The surface this binder covers is a patchwork of loops and strand edges, where exposed hydrophobic side chains sit among charged ones. It belongs to a PsbP C-terminal domain-containing protein from Pseudomonadota, and the binder is a helical miniprotein of 90 residues. All the structures and binding effects described here come from computer prediction, with no laboratory measurement behind them.

Target: MRKLIHALLLTLFMAGCAPWSAVDPNSRLIRVKGDYSLEAPNGWVRRNYDVYDVFLSRDGPLLNFIAIDREKHDRELPRTKRKTSAGLLPQEVAELVIAEQKAVDSRGSFTVLSNQPAMLGGKPAVRVHTRWKIERGLPIERLTYSLVDQKGRLAFIYEAPGLVYFPKALADFEAAMKTVVFQ

Starting binder: DKKLILKEFINQLKRRLKEVIEESRKNGKSPFDIYDNAMRVLRPYVKAFKAIASDEEDIKELEEEGESFIIALMEKIEKEDEEKEKEKEQ

Here is the predicted structure of the unmutated complex.
Amino acid sequence: MRKLIHALLLTLFMAGCAPWSAVDPNSRLIRVKGDYSLEAPNGWVRRNYDVYDVFLSRDGPLLNFIAIDREKHDRELPRTKRKTSAGLLPQEVAELVIAEQKAVDSRGSFTVLSNQPAMLGGKPAVRVHTRWKIERGLPIERLTYSLVDQKGRLAFIYEAPGLVYFPKALADFEAAMKTVVFQ
Amino acid sequence: DKKLILKEFINQLKRRLKEVIEESRKNGKSPFDIYDNAMRVLRPYVKAFKAIASDEEDIKELEEEGESFIIALMEKIEKEDEEKEKEKEQ
């Protein structure tokens, strides 16, 4: 729900501009200046202005999205009010991510499906797969690659409803993650 | 009485969302276009409800019910389409 409110608010700020741009099949490289690059999946659209550095969807944000969020260490996580530091180990990052995500769930349905070390663009990271239920008992699933470095915390997020849409585009997300290059 | 009013707004919203989603599918629209058409109904409807609502939680409930309904219906449709495609691959 908060992601949809966030996306809606950003759309309102883009008066006079198209809210989405199709990923160019001839130039799928997304560069976040001074930080990283990745190849966006073909057939997705990118939101032109967002609080996230990168926000992509294939079937509409309620049905799937990829979001990439870079924040400085001194900015509190909005729900837990905790901060990261550059020296955190991947499993300490995972604990912070899980606690922050769990705080979204008011129904007692939050479950960690997997939590394991990963490498992302040659950097140590953590890969966390979580699930919770919204209205009507609908499962929502999220897969997050997270890390910390000298710039702050960085999360690559894939989220979709768990019955049909999460499996459909998971391969697109994982392929994009394999293309991440840091500067 | 306020709960009855909210329930009627939710029911009206769901009926209209179903109409728009089913018509968009019948017209061959992509999932993203169907989502976009559904949101063109949902967003103004929630905004209009805010003008008369006295409780922030009621506004949140209306929006959440609309969004979850879109998700549920789109998953049902997509699953039905996948089953039909499997039958054709015989």
């Amino acid at each position: 729900m908060r992601k949809l409110i966030h996306a809606l608010l950003l759309t309102l700020f883009m008066a006079g501009c198209a809210p989405w741009s199709a990923v160019d099949p001839n130039s799928r490289l997304i560069r976040v200046k001074g930080d990283y690059s990745l190849e966006a999946p073909n057939g997705w659209v990118r939101r032109n202005y967002d609080v996230y550095d990168v926000f992509l969807s294939r079937d509409g944000p309620l049905l799937n999205f990829i979001a990439i969020d870079r924040e400085k260490h001194d900015r509190e996580l909005p729900r837990t009010k905790r901060k990261t530091s550059a020296g955190l180990l991947p499993q300490e990052v995972a604990e912070l991510v899980i606690a922050e995500q769990k705080a979204v769930d008011s129904r007692g349905s939050f479950t960690v499906l997997s939590n394991q070390p990963a490498m992302l663009g040659g950097k140590p990271a953590v890969r966390v797969h979580t699930r919770w239920k919204i209205e009507r008992g609908l499962p929502i699933e999220r897969l997050t690659y997270s890390l910390v470095d000298q710039k702050g915390r960085l999360a690559f997020i894939y989220e979709a409803p768990g019955l049909v849409y999460f499996p459909k585009a998971l391969a697109d997300f994982e392929a994009a993650m394999k293309t991440v290059v840091f500067q | 009485d306020k709960k009855l009013i909210l329930k009627e707004f939710i029911n009206q919203l769901k009926r209209r969302l179903k109409e728009v989603i089913e018509e968009s599918r019948k017209n061959g629209k992509s999932p993203f276009d169907i989502y976009d058409n559904a949101m063109r109904v949902l967003r103004p409807y929630v905004k209009a409800f805010k003008a008369i609502a006295s409780d922030e939680e009621d506004i949140k409930e209306l929006e959440e019910e609309g969004e979850s309904f879109i998700i549920a219906l789109m998953e049902k449709i997509e699953k039905e389409d996948e089953e039909k495609e499997k039958e054709k691959e015989q």

The binder's second helix lies against the target's W20, V45 and the loop around L62. Its third helix runs past the target's E135, R136 and L138 to the stretch from P161 to K168. Each mutant is made from the working design, the best so far, and compared with it.

The first mutant, E65T, replaces a third-helix glutamate that sits near the like charge of the target's E135. Predicted binding is about the same. The threonine only grazes E135, and the binder's S68 loses its contact with that residue. Any repulsion from position 65 seems to cost little, and the edit is not kept.

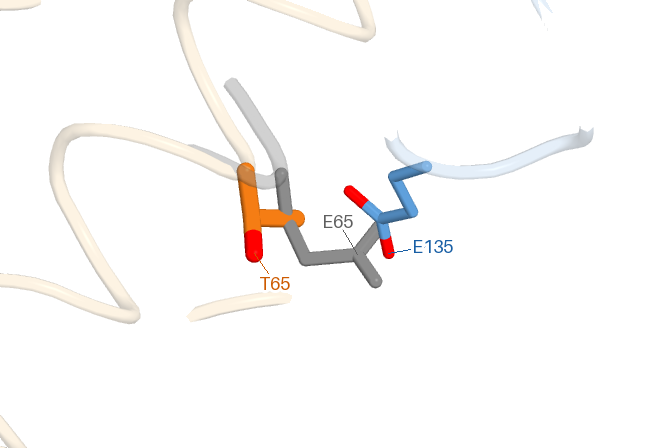
E65T beside the target's E135, with the old side chain in gray, the new one in orange and the target in blue. Each close-up shows one of several predicted models, with close polar atoms joined by dashes; the text goes by what most predictions agree on, which may be fewer bonds.

F32K/A72W/E75M changes both contacting helices. The binder's F32 rests on the target's W20, V45, D59 and G60, and A72 touches L138. E75 lies along the target's P161, L163, V164 and Y165, hydrogen bonding to the backbone of L163 and V164. The calculation strongly disfavors this mutant and cannot place it on the target with confidence, so there are no reliable new contacts to read. A charge on a greasy patch, a bulky ring in a small space and the loss of hydrogen bonding are all plausible causes.

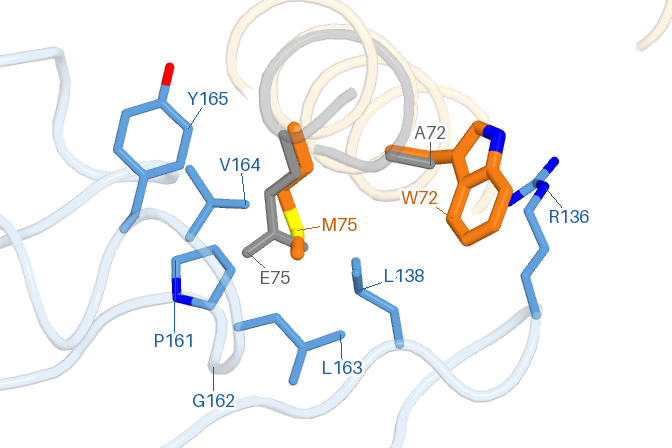
E75M and A72W with the target's R136, L138 and P161 through Y165.

In E8R/E64R, two glutamates become arginines. The binder's E8, on the first helix, has no lasting target contact, while E64 touches the target's M1 and sits near E135. This mutant is predicted to bind much more tightly. R64 packs against E135 and forms a salt bridge with it, while R8 stays clear of the target. Turning repulsion into attraction at position 64 is the likeliest explanation, though the edits are not tested apart. Both enter the working design.

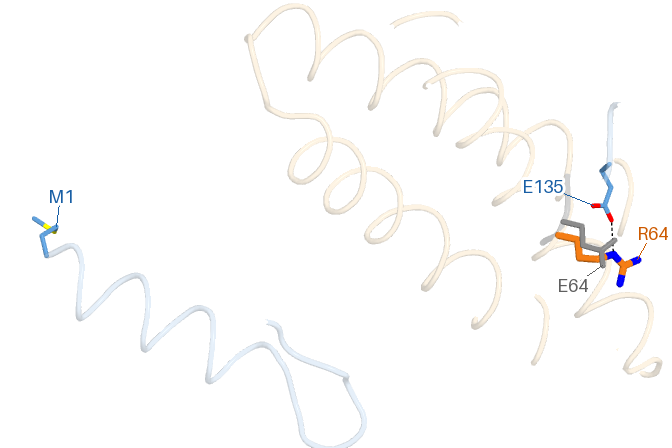
E64R with the target's M1 and E135.

Y35H alters a second-helix tyrosine that lies on the target's G60, P61 and L62. Predicted binding is stronger. The histidine keeps those contacts, reaches L63 and hydrogen bonds to the backbone of L62. Its smaller ring probably suits this loop because it can pack while placing a polar nitrogen beside the exposed main chain. H35 is carried forward.

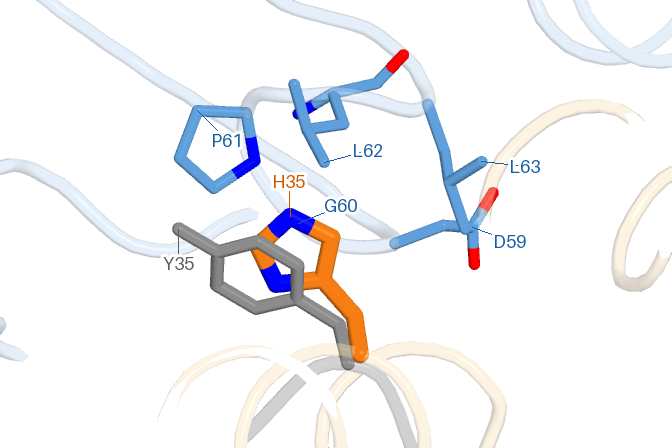
Y35H against the target's loop from D59 to L63.

H35V/A72Y replaces that histidine, with its loop contacts and backbone bond, along with the alanine that touches the target's L138. The predicted effect is negative. V35 still meets the target's L62 and L63, but gives up G60, P61 and the hydrogen bond, while Y72 touches R136 as well as L138. The thinner grip on the loop is a reasonable suspect, although the tyrosine may share the blame. The working design stands.

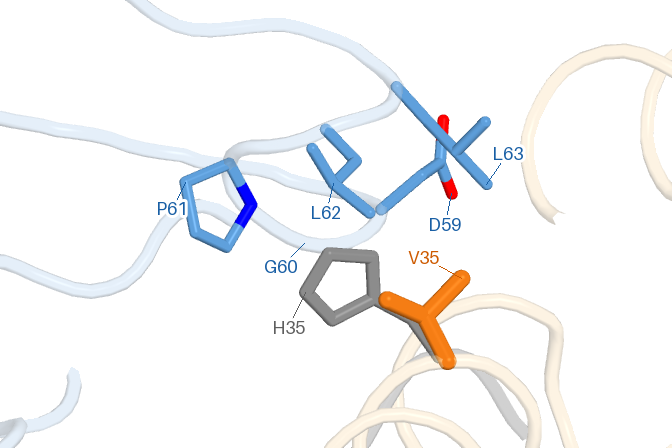
H35V and the target's D59 through L63.

E75F puts an aromatic ring in place of the glutamate that runs along the target's P161 and L163 to Y165 and bonds to the backbone there. This single edit is predicted to weaken binding greatly. F75 touches only L163, and the binder's A72 comes away from L138. Hydrophobic as the loop's side chains are, its backbone apparently needs a hydrogen bond acceptor, which a carboxylate supplies and a phenyl ring does not. E75 stays.

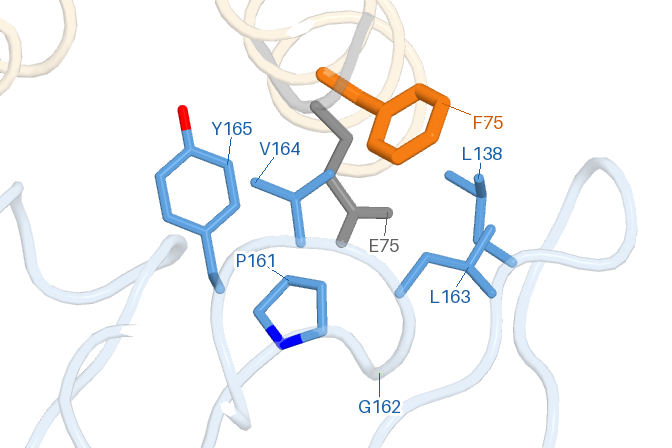
E75F with the target's L138 and P161 through Y165.

A72E/E75I/E78H edits one face of the third helix. A72 touches the target's L138, E75 holds the loop backbone, and E78 packs on V164 and Y165 while forming a salt bridge with K168. Predicted binding is far weaker, and the mutant is dropped. The binder shifts on the target: E72 pairs with R136, I75 meets L63 and Y165, and H78 touches D59 and L63 and hydrogen bonds to Y165. These new interactions apparently cannot make up for the old ones, among them the backbone bonds of E75.

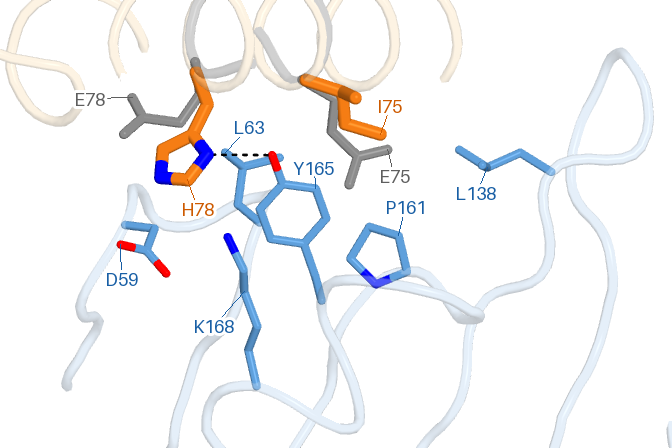
E75I and E78H with the target's D59, L63, L138, P161, Y165 and K168, the old binder overlaid on the new pose.

Q12A/R64K/E75I combines edits to a first-helix glutamine with no steady contact, the arginine paired with the target's E135, and the backbone-binding glutamate. The mutant is predicted to bind more weakly and is set aside. A12 stays off the target, and K64 touches E135 without a salt bridge. I75 packs on the target's L163, V164 and Y165 but cannot hydrogen bond to them. In light of E75F, that loss is the likeliest cause.

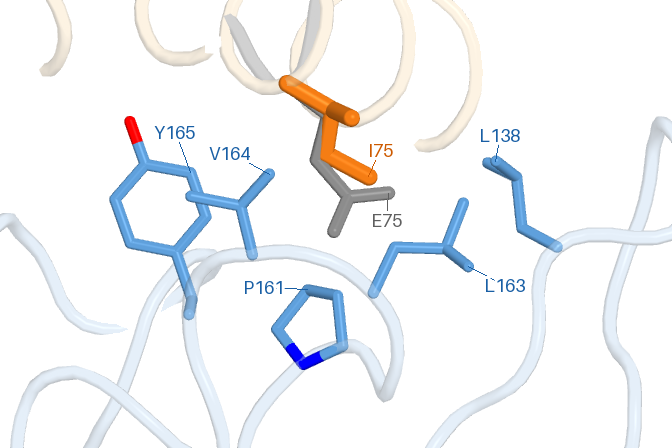
E75I with the target's L138, P161 and L163 to Y165, the old binder overlaid on the new pose.

E63I swaps out a third-helix glutamate that has no regular partner on the target. The calculation shows no real preference. The isoleucine merely brushes the target's F13, probably too lightly to matter, and the edit is left behind.

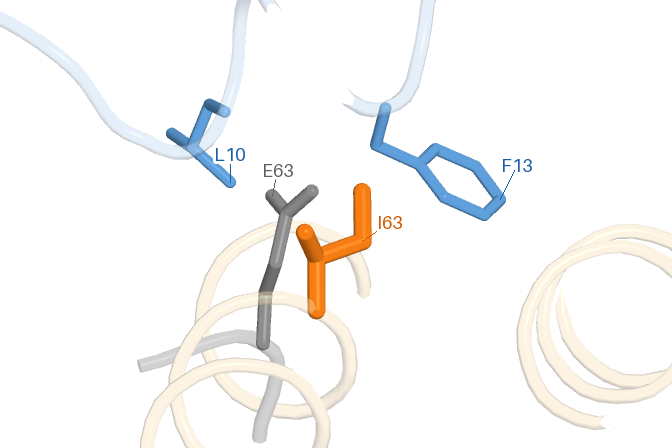
E63I near the target's L10 and F13.

In E65I/S68K, the outgoing glutamate grazes the target's E135, and the serine packs against E135 and R136. The predicted effect is strongly negative. The binder moves, neither new side chain finds a steady contact, and R64 loses its salt bridge to E135. Since position 65 tolerated threonine, suspicion falls on K68, which may be too long, or too positive, to sit beside the target's R136. Neither edit is kept.

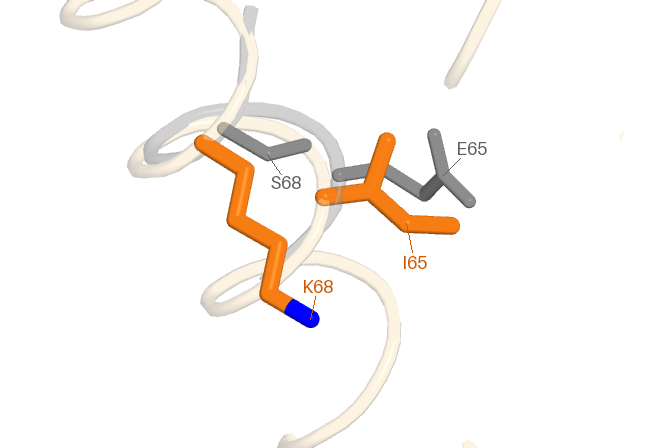
S68K and E65I, with the old binder overlaid on the new pose and no target residue near enough to draw.

Next comes P31T/D36Q/E67K. On the second helix, P31 touches the target's D59 and D36 has no steady contact, while E67 on the third packs against L62. The combination is favored by the calculation. T31 keeps D59 and adds the target's Y165, Q36 lightly touches W20 and P61, and K67 rests on L62 as the glutamate did. The extra packing may help, as may shedding negative charge near a loop that carries D59, but no one edit can be credited. All three join the working design.

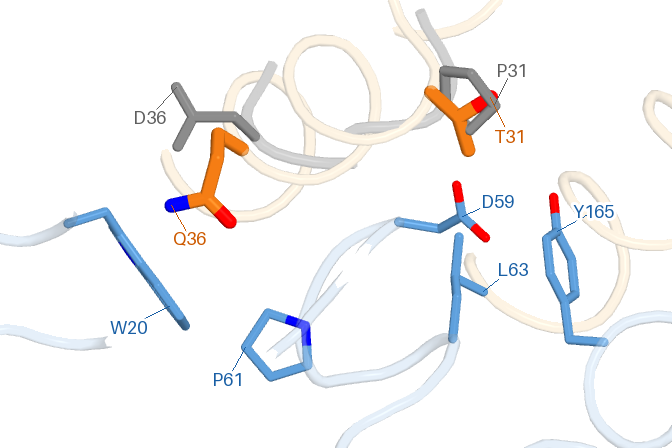
P31T and D36Q with the target's W20, D59, P61, L63 and Y165.

E78H, now alone, replaces the glutamate that touches the target's V164 and Y165 and pairs with K168. Predicted binding hardly changes. H78 packs on V164 and K168 with no salt bridge, and the binder's K79 gains a contact with V164. The ion pair thus looks dispensable, which points to the other edits as the trouble in A72E/E75I/E78H. The working design retains E78.

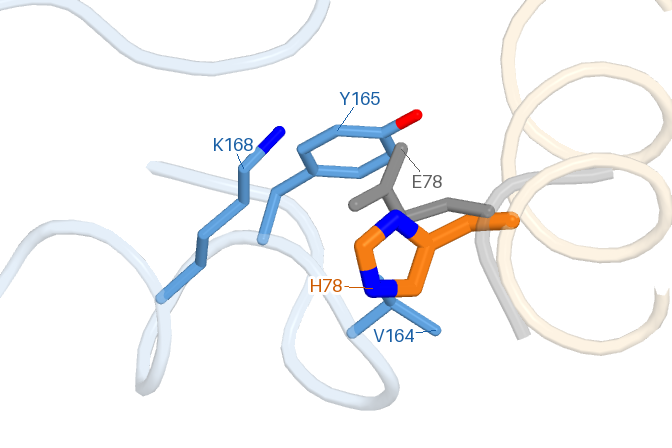
E78H with the target's V164, Y165 and K168.

R64K/S68A/E78H changes the residues paired with the target's E135 and K168, plus a serine that now just skims I134, E135, R136 and L138. The predicted effect is neutral, so nothing is carried forward. K64 touches E135, A68 packs on E135 and R136, and H78 meets V164 and K168. Both salt bridges are gone, perhaps at little cost because water competes well for surface charges.

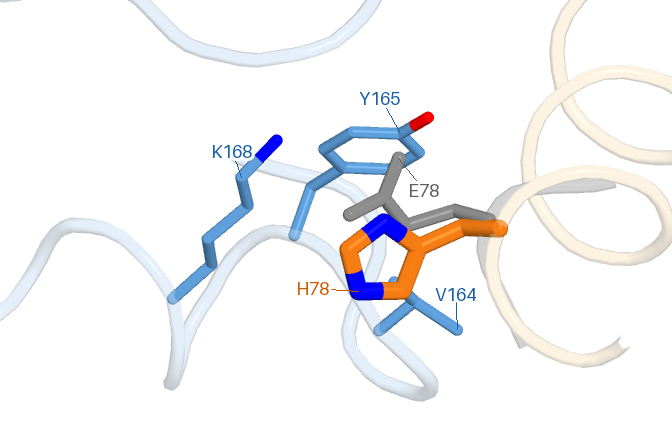
E78H, here in the triple mutant, with the target's V164, Y165 and K168.

R64K/S68A takes only the arginine paired with the target's E135 and the lightly touching serine. The calculation rates it level with the working design, which stays. K64 again packs on E135 without a salt bridge, and A68 fits against E135 and R136. A positive charge at 64 may therefore matter more than the exact pairing.

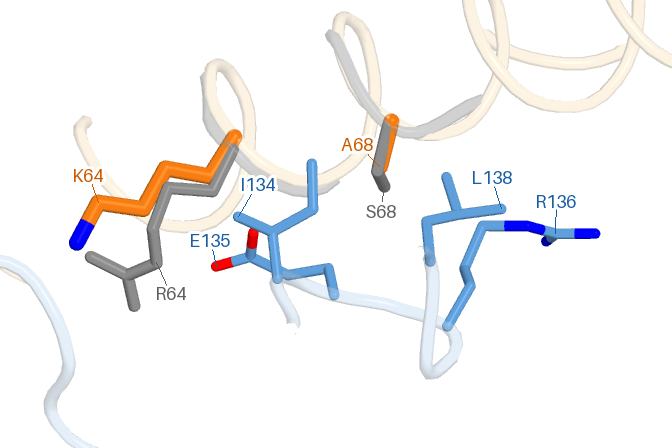
S68A and R64K with the target's I134, E135, R136 and L138.

S68A/F69I pairs the same serine edit with a change to a phenylalanine that grazes the target's R136. Predicted binding is essentially unchanged, and the edits are not adopted. A68 packs on the target's E135 and I69 on R136, but these contacts seem to add little. Position 68 appears content with either small side chain.

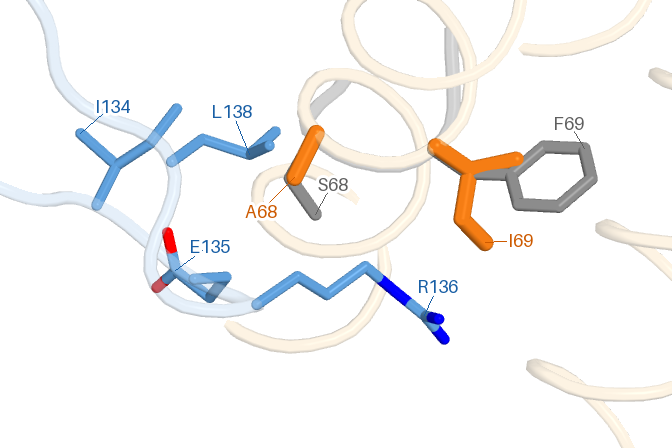
S68A and F69I beside the target's I134 to R136 and L138.

H35Y/E75Q edits the histidine bonded to the backbone of the target's L62 and the glutamate bonded to that of L163 and V164. The mutant is disfavored by the calculation. Y35 loses the hydrogen bond and the L63 contact. Q75 still bonds to V164 and touches Y165, but lets go of P161 and L163. Undoing Y35H could explain the decline by itself, so the cost of glutamine is uncertain.

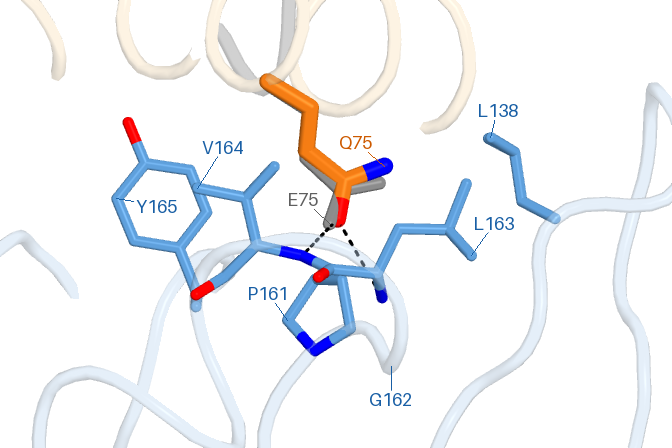
E75Q with the target's L138 and P161 through Y165.

The best design overall is the working design, which carries E8R/P31T/Y35H/D36Q/E64R/E67K. It is predicted to bind much more tightly than the starting binder, with a confidently modelled interface.

Final binder: DKKLILKRFINQLKRRLKEVIEESRKNGKSTFDIHQNAMRVLRPYVKAFKAIASDEEDIKELEREGKSFIIALMEKIEKEDEEKEKEKEQ

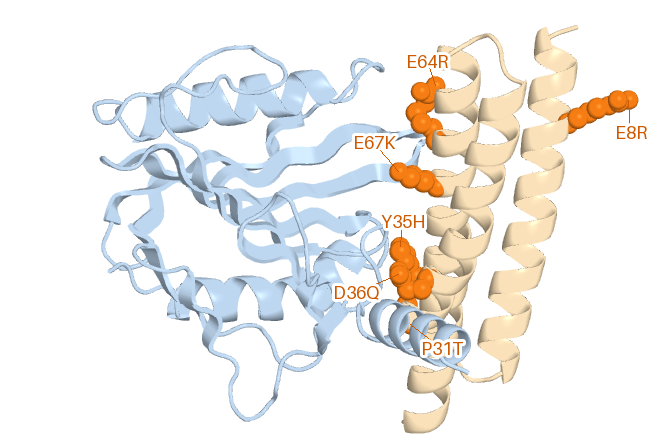
The final complex, with the target in pale blue, the binder in pale orange and the side chains that differ from the start as orange spheres.

The predictions favor a binder that satisfies the exposed backbone of two target loops. Binder position 75 does best with glutamate, bonded to the target's L163 and V164, and position 35 with histidine, bonded to L62. A positive residue at 64 suits the target's E135, and threonine at 31, glutamine at 36 and lysine at 67 are favored as a group.

Hydrophobic packing fills out the modelled interface, though these positions are little tested. The binder's F32 covers the target's W20 and V45, while its M39, I70, I71 and M74 gather around the target's L62, L63, L138 and P161. Small side chains look safest at binder positions 68 and 72, and there is more latitude at 63, 65, 69 and 78. The predictions argue most clearly against a hydrophobic residue at 75 and, more tentatively, against a long positive side chain at 68 or a return to glutamate at 64.